The target is a CARD domain-containing protein from Elopomorpha.

Target sequence (residues unprefixed): MGSVSTDSERAGAAQLVSAQSAPAPQSAVVRFVDDHRAELIQRVTLVEPIADALKHLIQDEAYSNIRAARTSQEKMRVLYQALHSGGPVLKAAFYTALYQKEPHLVQHLGAV

Starting antibody Fv (heavy chain H: and light chain L:, each numbered sequentially): VH: QVQLQESGPGLVAPSQSLSITCTVSGFSFDDSNFNWVRQPPGKGLEWLGMIEDDGDPKYNSALKSRLSISKDNSKSQVFLKMNSLHTDDTARYYCARDLANVMAYWGQGTTVTVSS VL: DIVLTQSPASLSASVGETVTITCRASGNSRGFLAWYQQKQGKSPQLLVYYADFLLDGVPSRFSGSGSGTQYSLKINSLQPDDFGSYYCQHFFGTTTFGGGTKLEIK

Here is the predicted structure of the unmutated complex.
């Protein structure tokens, strides 16, 4: 609501994004999630526990699709579709869940 | 919109128990995590504990022996119980809902005074 | 458990000044740090998530920074509405608040 700029009209950013006239600076956590997409899809095995930790932030259909996928790689691809739609707050929550469930992988990739 | 409202006893005698209810509206209660935080007069914030969406509580280790956190999904309510009250437990008690692991939504809090 | 030490404990400043509040962690917080503002008589409000990510609706004159054990909240060009108390919070593993910084009008 109000006189927000075109960059602040993005639905995913409107929930917790702070800047009204410009997009929030990309945090190191969001950069980590975006930059390591391919490696995380291949290496994360505890996808369902991570998705469970995010359940309050993702739509029920996305959550169900993650659980229904057959392989960890397929589950991760579905999860990343949800992350893209959910924007930077969901990506930050994913980083927290990832660090909780797969801390050695996160540390290996260069934890924030 | 998201609203949290704490309701408590106001005045309680030492050695008795405190019970506070947080009534929640404006979102899906069952899928949410909730925290309890207190603030003594003129002092800082102290985390007391939380309850996860599956009903699993976590507590501040210094207070764990006196605390119990539970919820009722059918009433959209979160409960805090604290036993063996001392005058040092005088504080404003808040409930807060997590968003992405931080307390994004807070109630107005309820003041509890522990005094004879 | 992570212990958070805020400094200064209190601070007087004039409208238009720039202030910096610090939060030191007893161990590496790994950026799992948030900042809250509490105006007198009100509930705390989240300002900053993950050390440097401002919540929607927070003015851009606020900024968070830091890593490891050292974190800061900077407020440029103070407004009357900015006076109150500020708390940092660590939120991974254990949940801990700093002792707070009271920002008063000079």
């Amino acid at each position: 609501m109000g006189s927000v700029s075109t960059d602040s009209e993005r639905a995913g950013a409107a929930q917790l994004v702070s800047a009204q006239s410009a997009p929030a600076p990309q945090s190191a956590v969001v950069r980590f999630v975006d930059d390591h997409r391919a490696e995380l899809i291949q290496r994360v095995t505890l996808v369902e526990p991570i998705a469970d930790a995010l359940k309050h932030l993702i739509q029920d259909e996305a959550y169900s699709n993650i659980r229904a996928a057959r392989t960890s790689q397929e589950k991760m691809r579905v999860l990343y579709q949800a992350l893209h739609s959910g924007g930077p707050v969901l990506k930050a929550a994913f980083y927290t869940a990832l660090y909780q469930k797969e801390p050695h992988l996160v540390q290996h990739l260069g934890a924030v | 919109q998201v609203q949290l409202q704490e309701s408590g006893p106001g005045l309680v005698a030492p050695s008795q128990s405190l019970s506070i209810t947080c009534t929640v509206s404006g979102f899906s209660f069952d899928d949410s995590n909730f925290n309890w935080v207190r603030q003594p007069p003129g002092k800082g914030l102290e985390w007391l504990g939380m309850i996860e969406d599956d009903g699993d509580p976590k507590y501040n280790s210094a207070l764990k022996s006196r605390l119990s956190i539970s919820k009722d999904n059918s009433k959209s309510q979160v409960f805090l119980k604290m036993n063996s009250l001392h005058t040092d437990d005088t504080a404003r008690y808040y409930c807060a809902r997590d968003l992405a692991n931080v307390m994004a939504y807070w109630g107005q809090g309820t003041t509890v005074t522990v005094s004879s | 458990d992570i212990v958070l030490t805020q400094s200064p404990a209190s601070l007087s400043a004039s409208v238009g000044e720039t202030v910096t509040i610090t939060c030191r962690a007893s161990g590496n917080s790994r950026g799992f740090l948030a900042w809250y503002q509490q105006k007198q008589g009100k509930s705390p409000q989240l300002l900053v998530y993950y050390a440097d990510f401002l919540l929607d609706g927070v003015p851009s004159r606020f900024s968070g920074s830091g890593s490891g054990t050292q974190y800061s909240l900077k407020i440029n060009s103070l407004q009357p509405d900015d006076f109150g108390s500020y708390y940092c919070q660590h939120f991974f593993g254990t949940t801990t608040f700093g002792g707070g910084t009271k920002l008063e009008i000079k």

All structures and binding effects here were computed, with a model scoring each interface, and none was measured.

The first mutant combined H:Asp53→Asn and H:Asp98→Asn, replacing two acids that had no lasting contact with the target. The pair was predicted to boost binding and was kept. The antibody shifted, and H:Asn53 grazed Asp52 while H:Asn98 stayed out of contact. Shedding negative charge near a target acid may have helped, though neither change was tested alone.

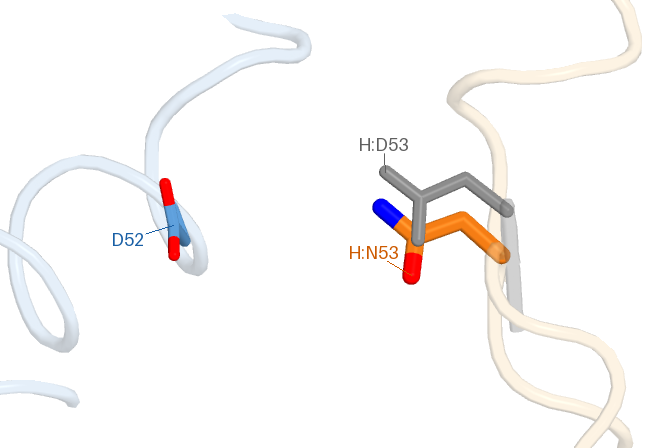
H:Asp53→Asn beside Asp52, with the old side chain gray, the new one orange and the target blue. Throughout, dashed lines are the polar contacts of just the one model drawn; some don't hold up in repeat predictions, and the text doesn't count them.

L:Phe53→Ala removed a ring that lay against Ser27, Pro88, Val89 and Ala92. Predicted binding was about the same, and the change was not kept. Alanine only brushed Ser27, but L:Tyr49 moved against Ala92, perhaps making up for the missing ring.

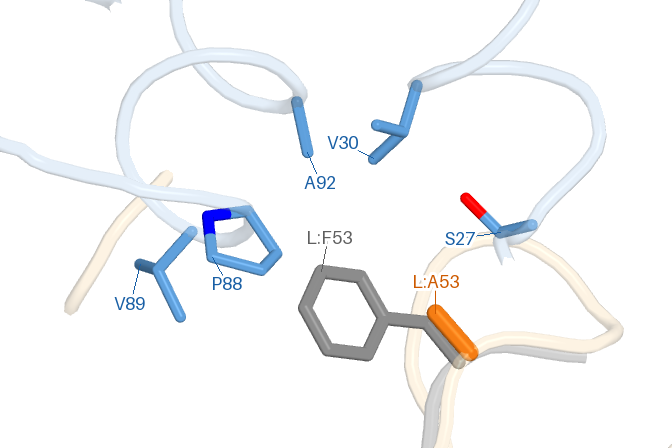
L:Phe53→Ala with Ser27, Pro88, Val89 and Ala92.

Next came L:Tyr50→Ile with L:Asp52→Leu. The tyrosine touched Val29 and hydrogen-bonded to Thr96 and the Ala92 backbone, while the aspartate bonded to Ser27 and the Ala28 backbone. By the score, this mutant was far inferior to the best design so far. The model could not place it reliably, possibly because neither hydrocarbon side chain can supply those hydrogen bonds.

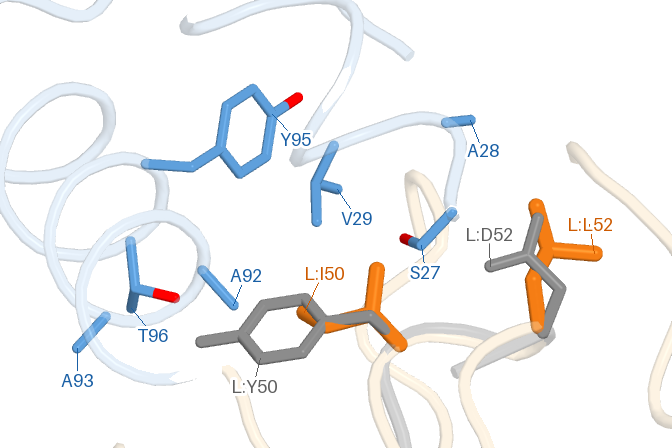
L:Tyr50→Ile and L:Asp52→Leu, laid onto the earlier pose, with Ser27, Ala28, Ala92 and Thr96.

H:Leu99→Arg and L:Phe32→Ile altered a leucine resting on Val89 and a ring spanning Tyr95, Thr96 and Tyr99. Together they were expected to reduce affinity. Arginine still reached Val89, but isoleucine missed Tyr99, and neighboring hydrogen bonds to Thr96 and Ala92 disappeared. Either the lost ring or a charge beside nonpolar Val89 could have been responsible.

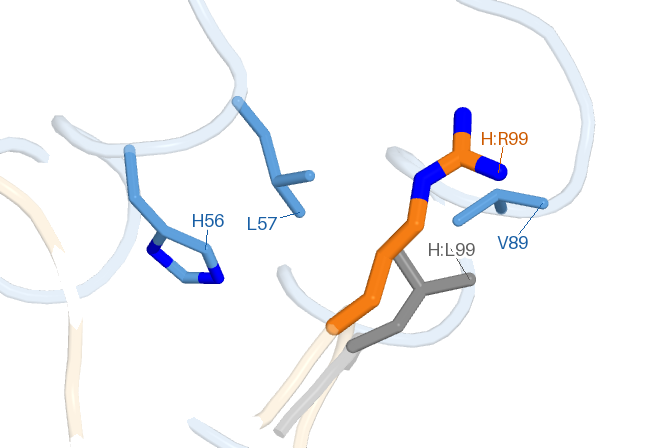
H:Leu99→Arg with His56, Leu57 and Val89.

L:Phe32→Gln replaced the same ring, alongside L:Phe92→Leu, where phenylalanine had covered Thr96, Tyr99 and Gln100. The model found this mutant less likely to bind. It docked differently, with glutamine hydrogen-bonding to Thr96 and leucine retaining Thr96 and Tyr99. The new polar bond apparently could not replace broad aromatic packing.

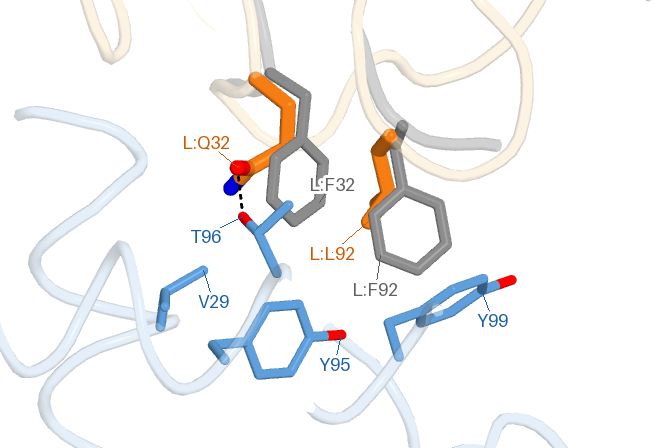
L:Phe32→Gln and L:Phe92→Leu near Tyr95, Thr96 and Tyr99, with the old binder laid onto the new pose.

H:Asn101→Phe and L:Arg30→His changed residues that hydrogen-bonded to Thr96 and Tyr99, respectively. The mutant was superior by the score and became the best design so far. The phenylalanine settled against Ala93 and Thr96, while the histidine kept the Tyr99 contacts and bonded to Tyr95 through its own backbone. Covering small, nonpolar Ala93 plausibly repaid the lost Thr96 bond, although the histidine may have contributed too.

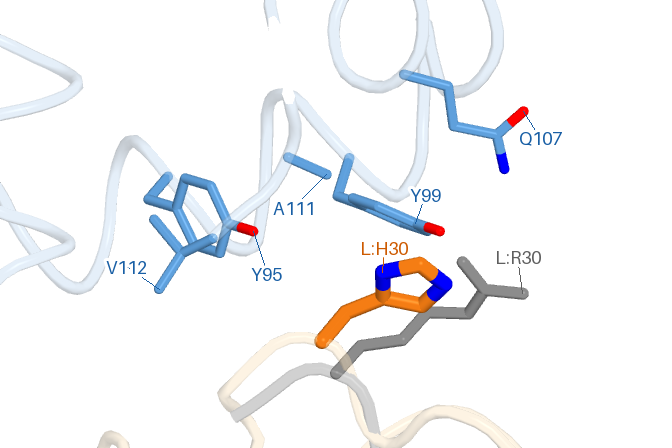
L:Arg30→His with Tyr95, Tyr99, Ala111 and Val112.

H:Asp31→Asn, at a residue touching His56, was paired with L:Phe92→Leu, over Thr96, Tyr99 and Gln100. Expected affinity hardly moved, and neither change was adopted. Asparagine still met His56, and leucine gave up only Thr96, suggesting that a smaller hydrophobic side chain could serve there.

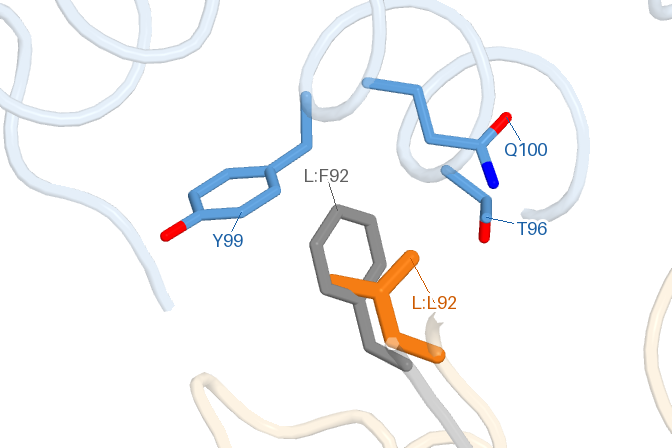
L:Phe92→Leu with Thr96, Tyr99 and Gln100.

L:Phe92→Leu appeared again with L:Phe32→Gly, which removed the side chain lying across Tyr95, Thr96 and Tyr99. This combination was predicted to diminish binding sharply. Glycine made no stable contact, and the antibody shifted, with leucine on Thr96 and Tyr99. Since the leucine had been tolerated in the previous mutant, losing L:Phe32 was the likelier cause.

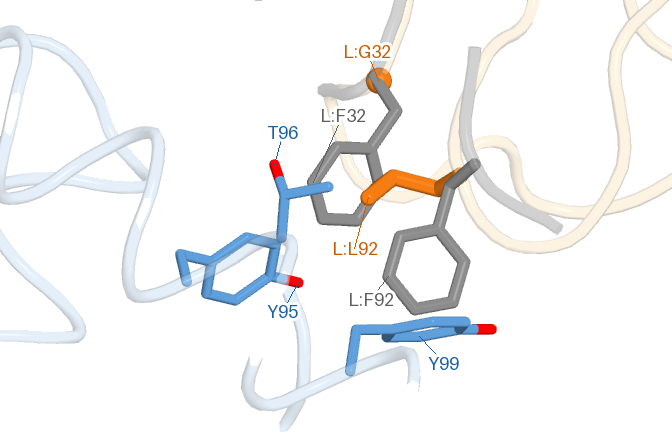
L:Phe92→Leu and L:Phe32→Gly near Tyr95, Thr96 and Tyr99, with the old binder laid onto the new pose.

Another mutant joined L:Phe92→Leu to L:Phe53→Leu, whose original ring now touched Ser27, Val30, Pro88, Val89 and Ala92. It was about level by the score, so both phenylalanines stayed. L:Leu53 held Ser27 and Val30, and L:Leu92 held Tyr99 and Gln100. L:Tyr49 picked up Val89, again hinting that a neighbor could compensate.

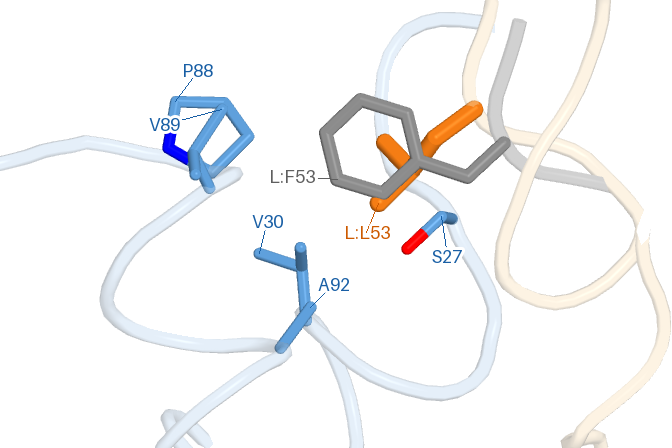
L:Phe53→Leu with Ser27, Val30, Pro88, Val89 and Ala92.

H:Leu99→Tyr was tried alone, at a leucine that by now had no consistent target partner. The change was expected to enhance affinity and was carried forward. Tyrosine lay against Leu57 and Val89, its larger ring probably bridging a gap to this hydrophobic patch. Elsewhere, H:Asp31 gained a salt bridge to Lys55, the H:Ala100 backbone bonded to His56, and H:Phe101 reached Ala97.

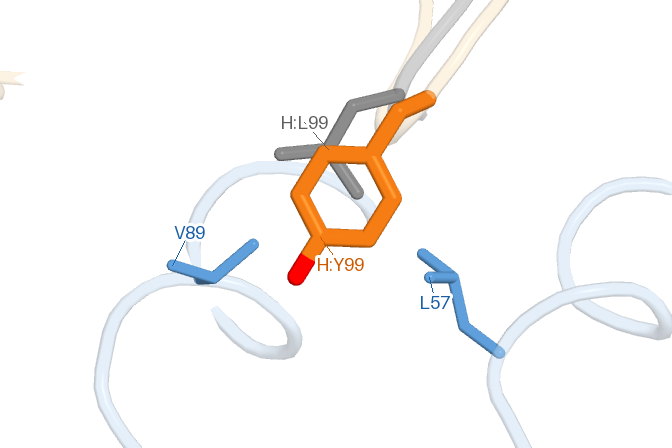
H:Leu99→Tyr with Leu57 and Val89.

H:Ala104→Asp also changed a residue without steady contact. By the model, this mutant was much less likely to bind. Aspartate found no partner either, so direct contacts did not explain the result. The charge may have disturbed the loop: the pose shifted, H:Tyr99 left Val89, and H:Asp31 approached the similarly charged Asp60.

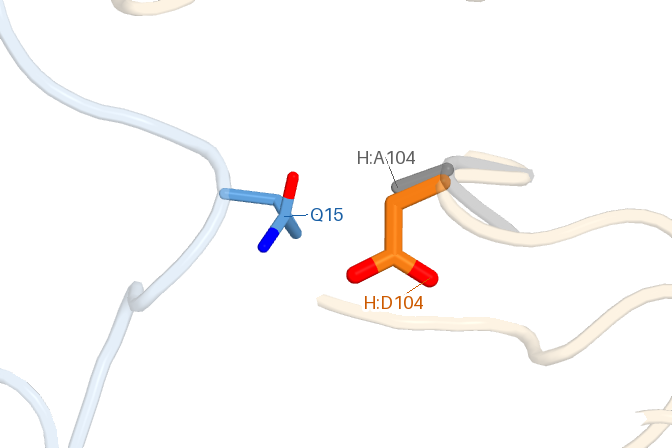
H:Ala104→Asp and Gln15, with the old binder laid onto the new pose.

H:Phe101→Thr, L:Asn28→Val and L:Phe32→Ile came together. The heavy-chain ring had covered Ala93, Thr96 and Ala97, the asparagine had grazed Val112, and the light-chain ring had spanned Tyr95, Thr96 and Tyr99. The result was far inferior by the score. Threonine retained only Thr96, valine still grazed Val112, and isoleucine merely skimmed Tyr95 and Thr96. Stripping both rings from the same target helix was the likely problem.

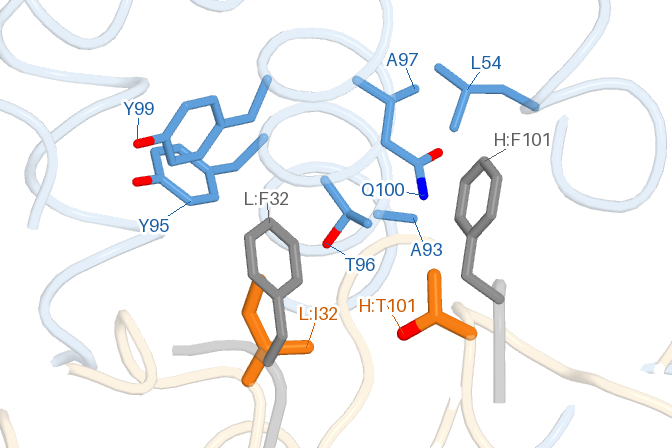
H:Phe101→Thr and L:Phe32→Ile with Ala93, Tyr95, Thr96, Ala97 and Tyr99.

L:Phe53→Trp enlarged the ring sitting among Ser27, Val29, Val30, Pro88, Val89 and Ala92. This was predicted to diminish binding. Tryptophan kept Pro88 and Val89 and hydrogen-bonded to Gln26, but L:His30 lost its bonds to Tyr95 and Val112. A site that had accepted smaller residues seemingly could not take this bulk without displacing the antibody.

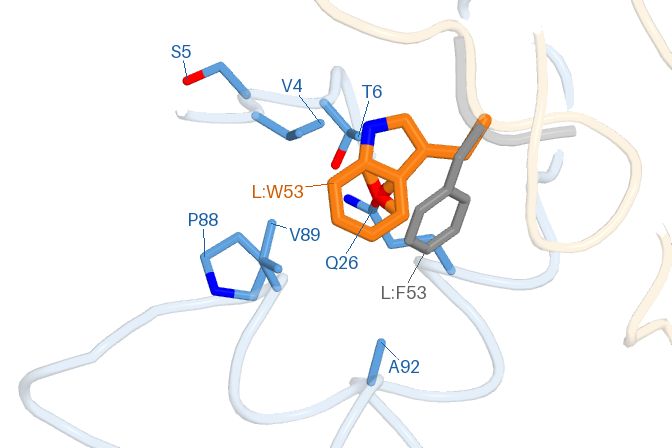
L:Phe53→Trp near Gln26, Pro88 and Val89, with the old binder laid onto the new pose.

The next mutant carried H:Phe101→His, L:Gly31→Trp and L:Tyr50→Val. The phenylalanine had covered Ala93, Thr96 and Ala97, the glycine had brushed Val112, and the tyrosine had touched Val29 and bonded to Ala92 and Thr96. The trio was expected to reduce affinity greatly. Tryptophan gained Ala28, Val29 and Tyr95, but histidine held only Thr96, and valine met Val29 and Ala92 without hydrogen bonds. The losses around Thr96 probably outweighed the added packing.

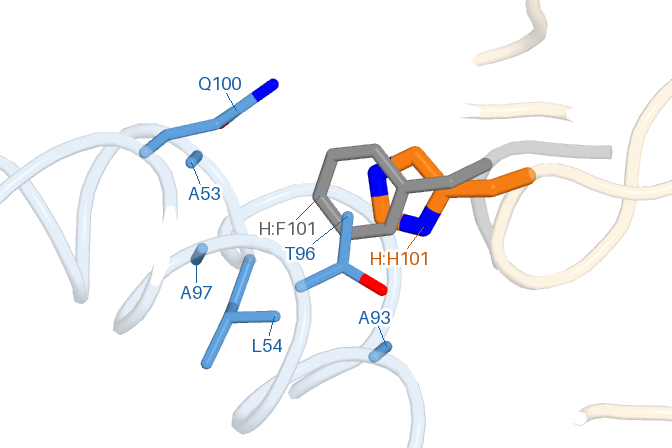
H:Phe101→His with Ala93, Thr96 and Ala97.

H:Ser32→Tyr, L:Gly31→Phe and L:Asp52→Thr replaced a serine with no regular partner, the glycine near Val112, and an aspartate hydrogen-bonded to Ser27. The model rated this mutant more likely to bind, and all three changes were kept. H:Tyr32 leaned on His56, L:Phe31 covered Ala28, Val29 and Val112, and L:Thr52 just reached Ser27. Rings in place of very small residues may have buried enough surface to offset the lost hydrogen bonds.

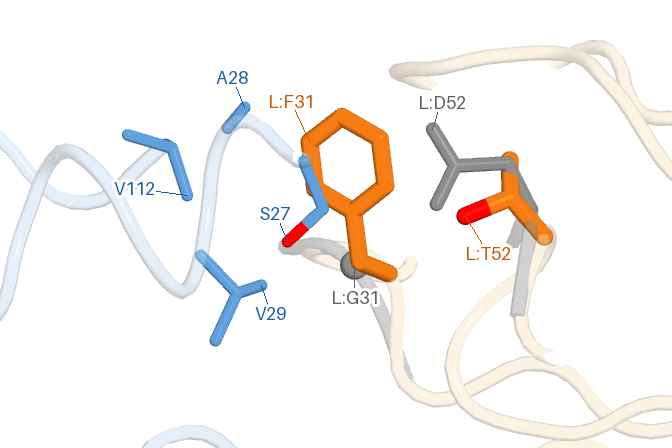
L:Gly31→Phe and L:Asp52→Thr with Ser27, Ala28, Val29 and Val112.

H:Phe101→Leu was then paired with L:Phe53→Tyr. The former ring now contacted Ala53, Leu54, Ala93, Thr96 and Ala97, and the latter Ser27, Pro88, Val89 and Ala92. By the score, the mutant was far inferior to the best design so far. Leucine reached only Thr96, and tyrosine ended up against Val17, Leu57 and Val89. Hydrophobicity alone may not replace H:Phe101, though the added tyrosine hydroxyl could also have driven the shift.

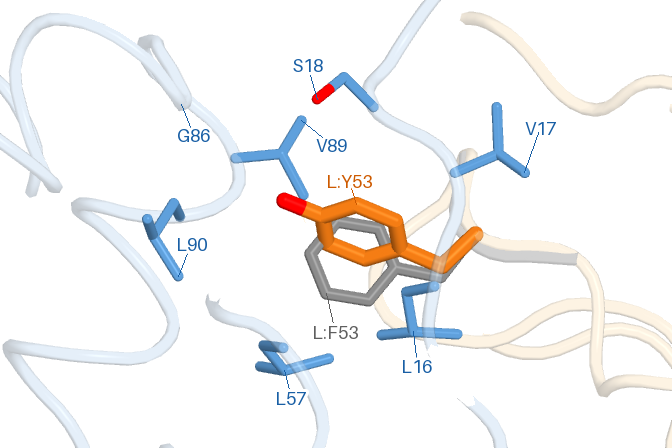
L:Phe53→Tyr near Val17, Leu57 and Val89, with the old binder laid onto the new pose.

H:Ala100→Val and H:Phe101→Gly changed the residue whose backbone bonded to His56 and that same heavy-chain ring. They were predicted to diminish binding severely. Valine touched Leu57 and Ala93 but lacked the His56 bond, glycine held nothing, and H:Asp31 left Lys55 and His56. The emptied ring site and a more flexible loop were plausible causes.

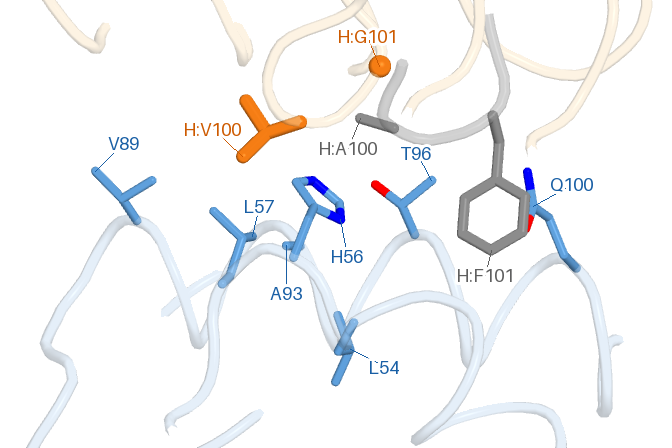
H:Ala100→Val and H:Phe101→Gly with Leu54, His56, Leu57, Ala93 and Thr96.

The reversions H:Tyr32→Ser and H:Tyr99→Leu accompanied L:His30→Tyr. H:Tyr32 had touched His56, H:Tyr99 had covered Leu57 and Val89, and the histidine had bonded to the target's Tyr99. This mutant was far less likely to bind, by the model. Serine lost contact, leucine met Leu16 instead, and L:Tyr30 lay against Tyr99 and Ala111 without the hydrogen bond. Giving up H:Tyr99, favorable when tested alone, probably explained part of the drop.

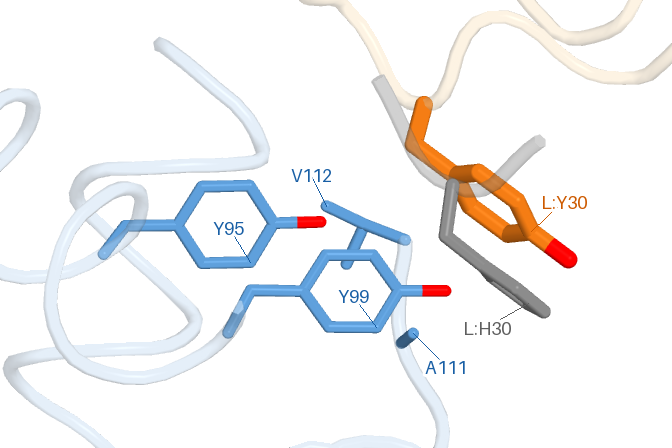
L:His30→Tyr with Tyr95, Tyr99, Ala111 and Val112.

The best design overall was far superior to the start by the score and had a confidently predicted interface. It carried H:Ser32→Tyr, H:Asp53→Asn, H:Asp98→Asn, H:Leu99→Tyr, H:Asn101→Phe, L:Arg30→His, L:Gly31→Phe and L:Asp52→Thr.

Final sequence: VH: QVQLQESGPGLVAPSQSLSITCTVSGFSFDDYNFNWVRQPPGKGLEWLGMIENDGDPKYNSALKSRLSISKDNSKSQVFLKMNSLHTDDTARYYCARNYAFVMAYWGQGTTVTVSS VL: DIVLTQSPASLSASVGETVTITCRASGNSHFFLAWYQQKQGKSPQLLVYYATFLLDGVPSRFSGSGSGTQYSLKINSLQPDDFGSYYCQHFFGTTTFGGGTKLEIK

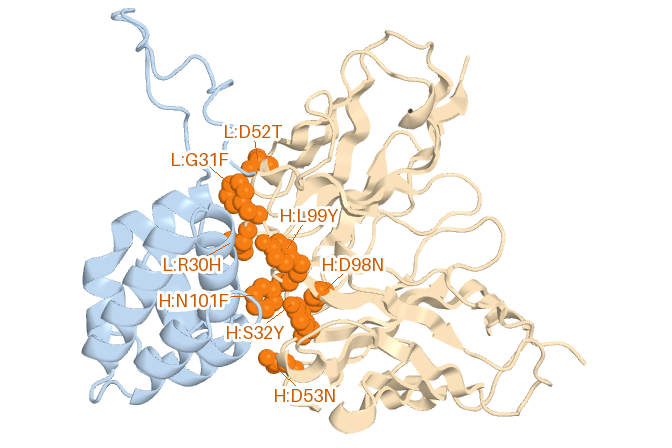
The final complex, with the target pale blue, the binder pale orange and side chains that differ from the start as orange spheres.

Against this target, the predictions favored aromatic rings along the helix running from Pro88 to Gln100. At the center were H:Phe101 over Ala93, Thr96, Ala97 and nearby Ala53 and Leu54, L:Phe32 across Tyr95, Thr96 and Tyr99, and L:Tyr50, which added hydrogen bonds to Ala92 and Thr96. Every mutant replacing one of these was inferior by the score, although each carried other changes too. The clearest single gain was H:Tyr99 on Leu57 and Val89.

Around that center, the favored design placed rings on His56 (H:Tyr32) and on Ala28, Val29 and Val112 (L:Phe31). It also offered polar partners to Lys55 (H:Asp31), the Asp52 backbone (H:Asn53), His56 (the H:Ala100 backbone) and Tyr99 (L:His30). Smaller hydrophobic residues appeared acceptable in place of L:Phe53 and L:Phe92. The predictions argued against shrinking the central rings, enlarging L:Phe53 to tryptophan, or replacing H:Ala104 with aspartate.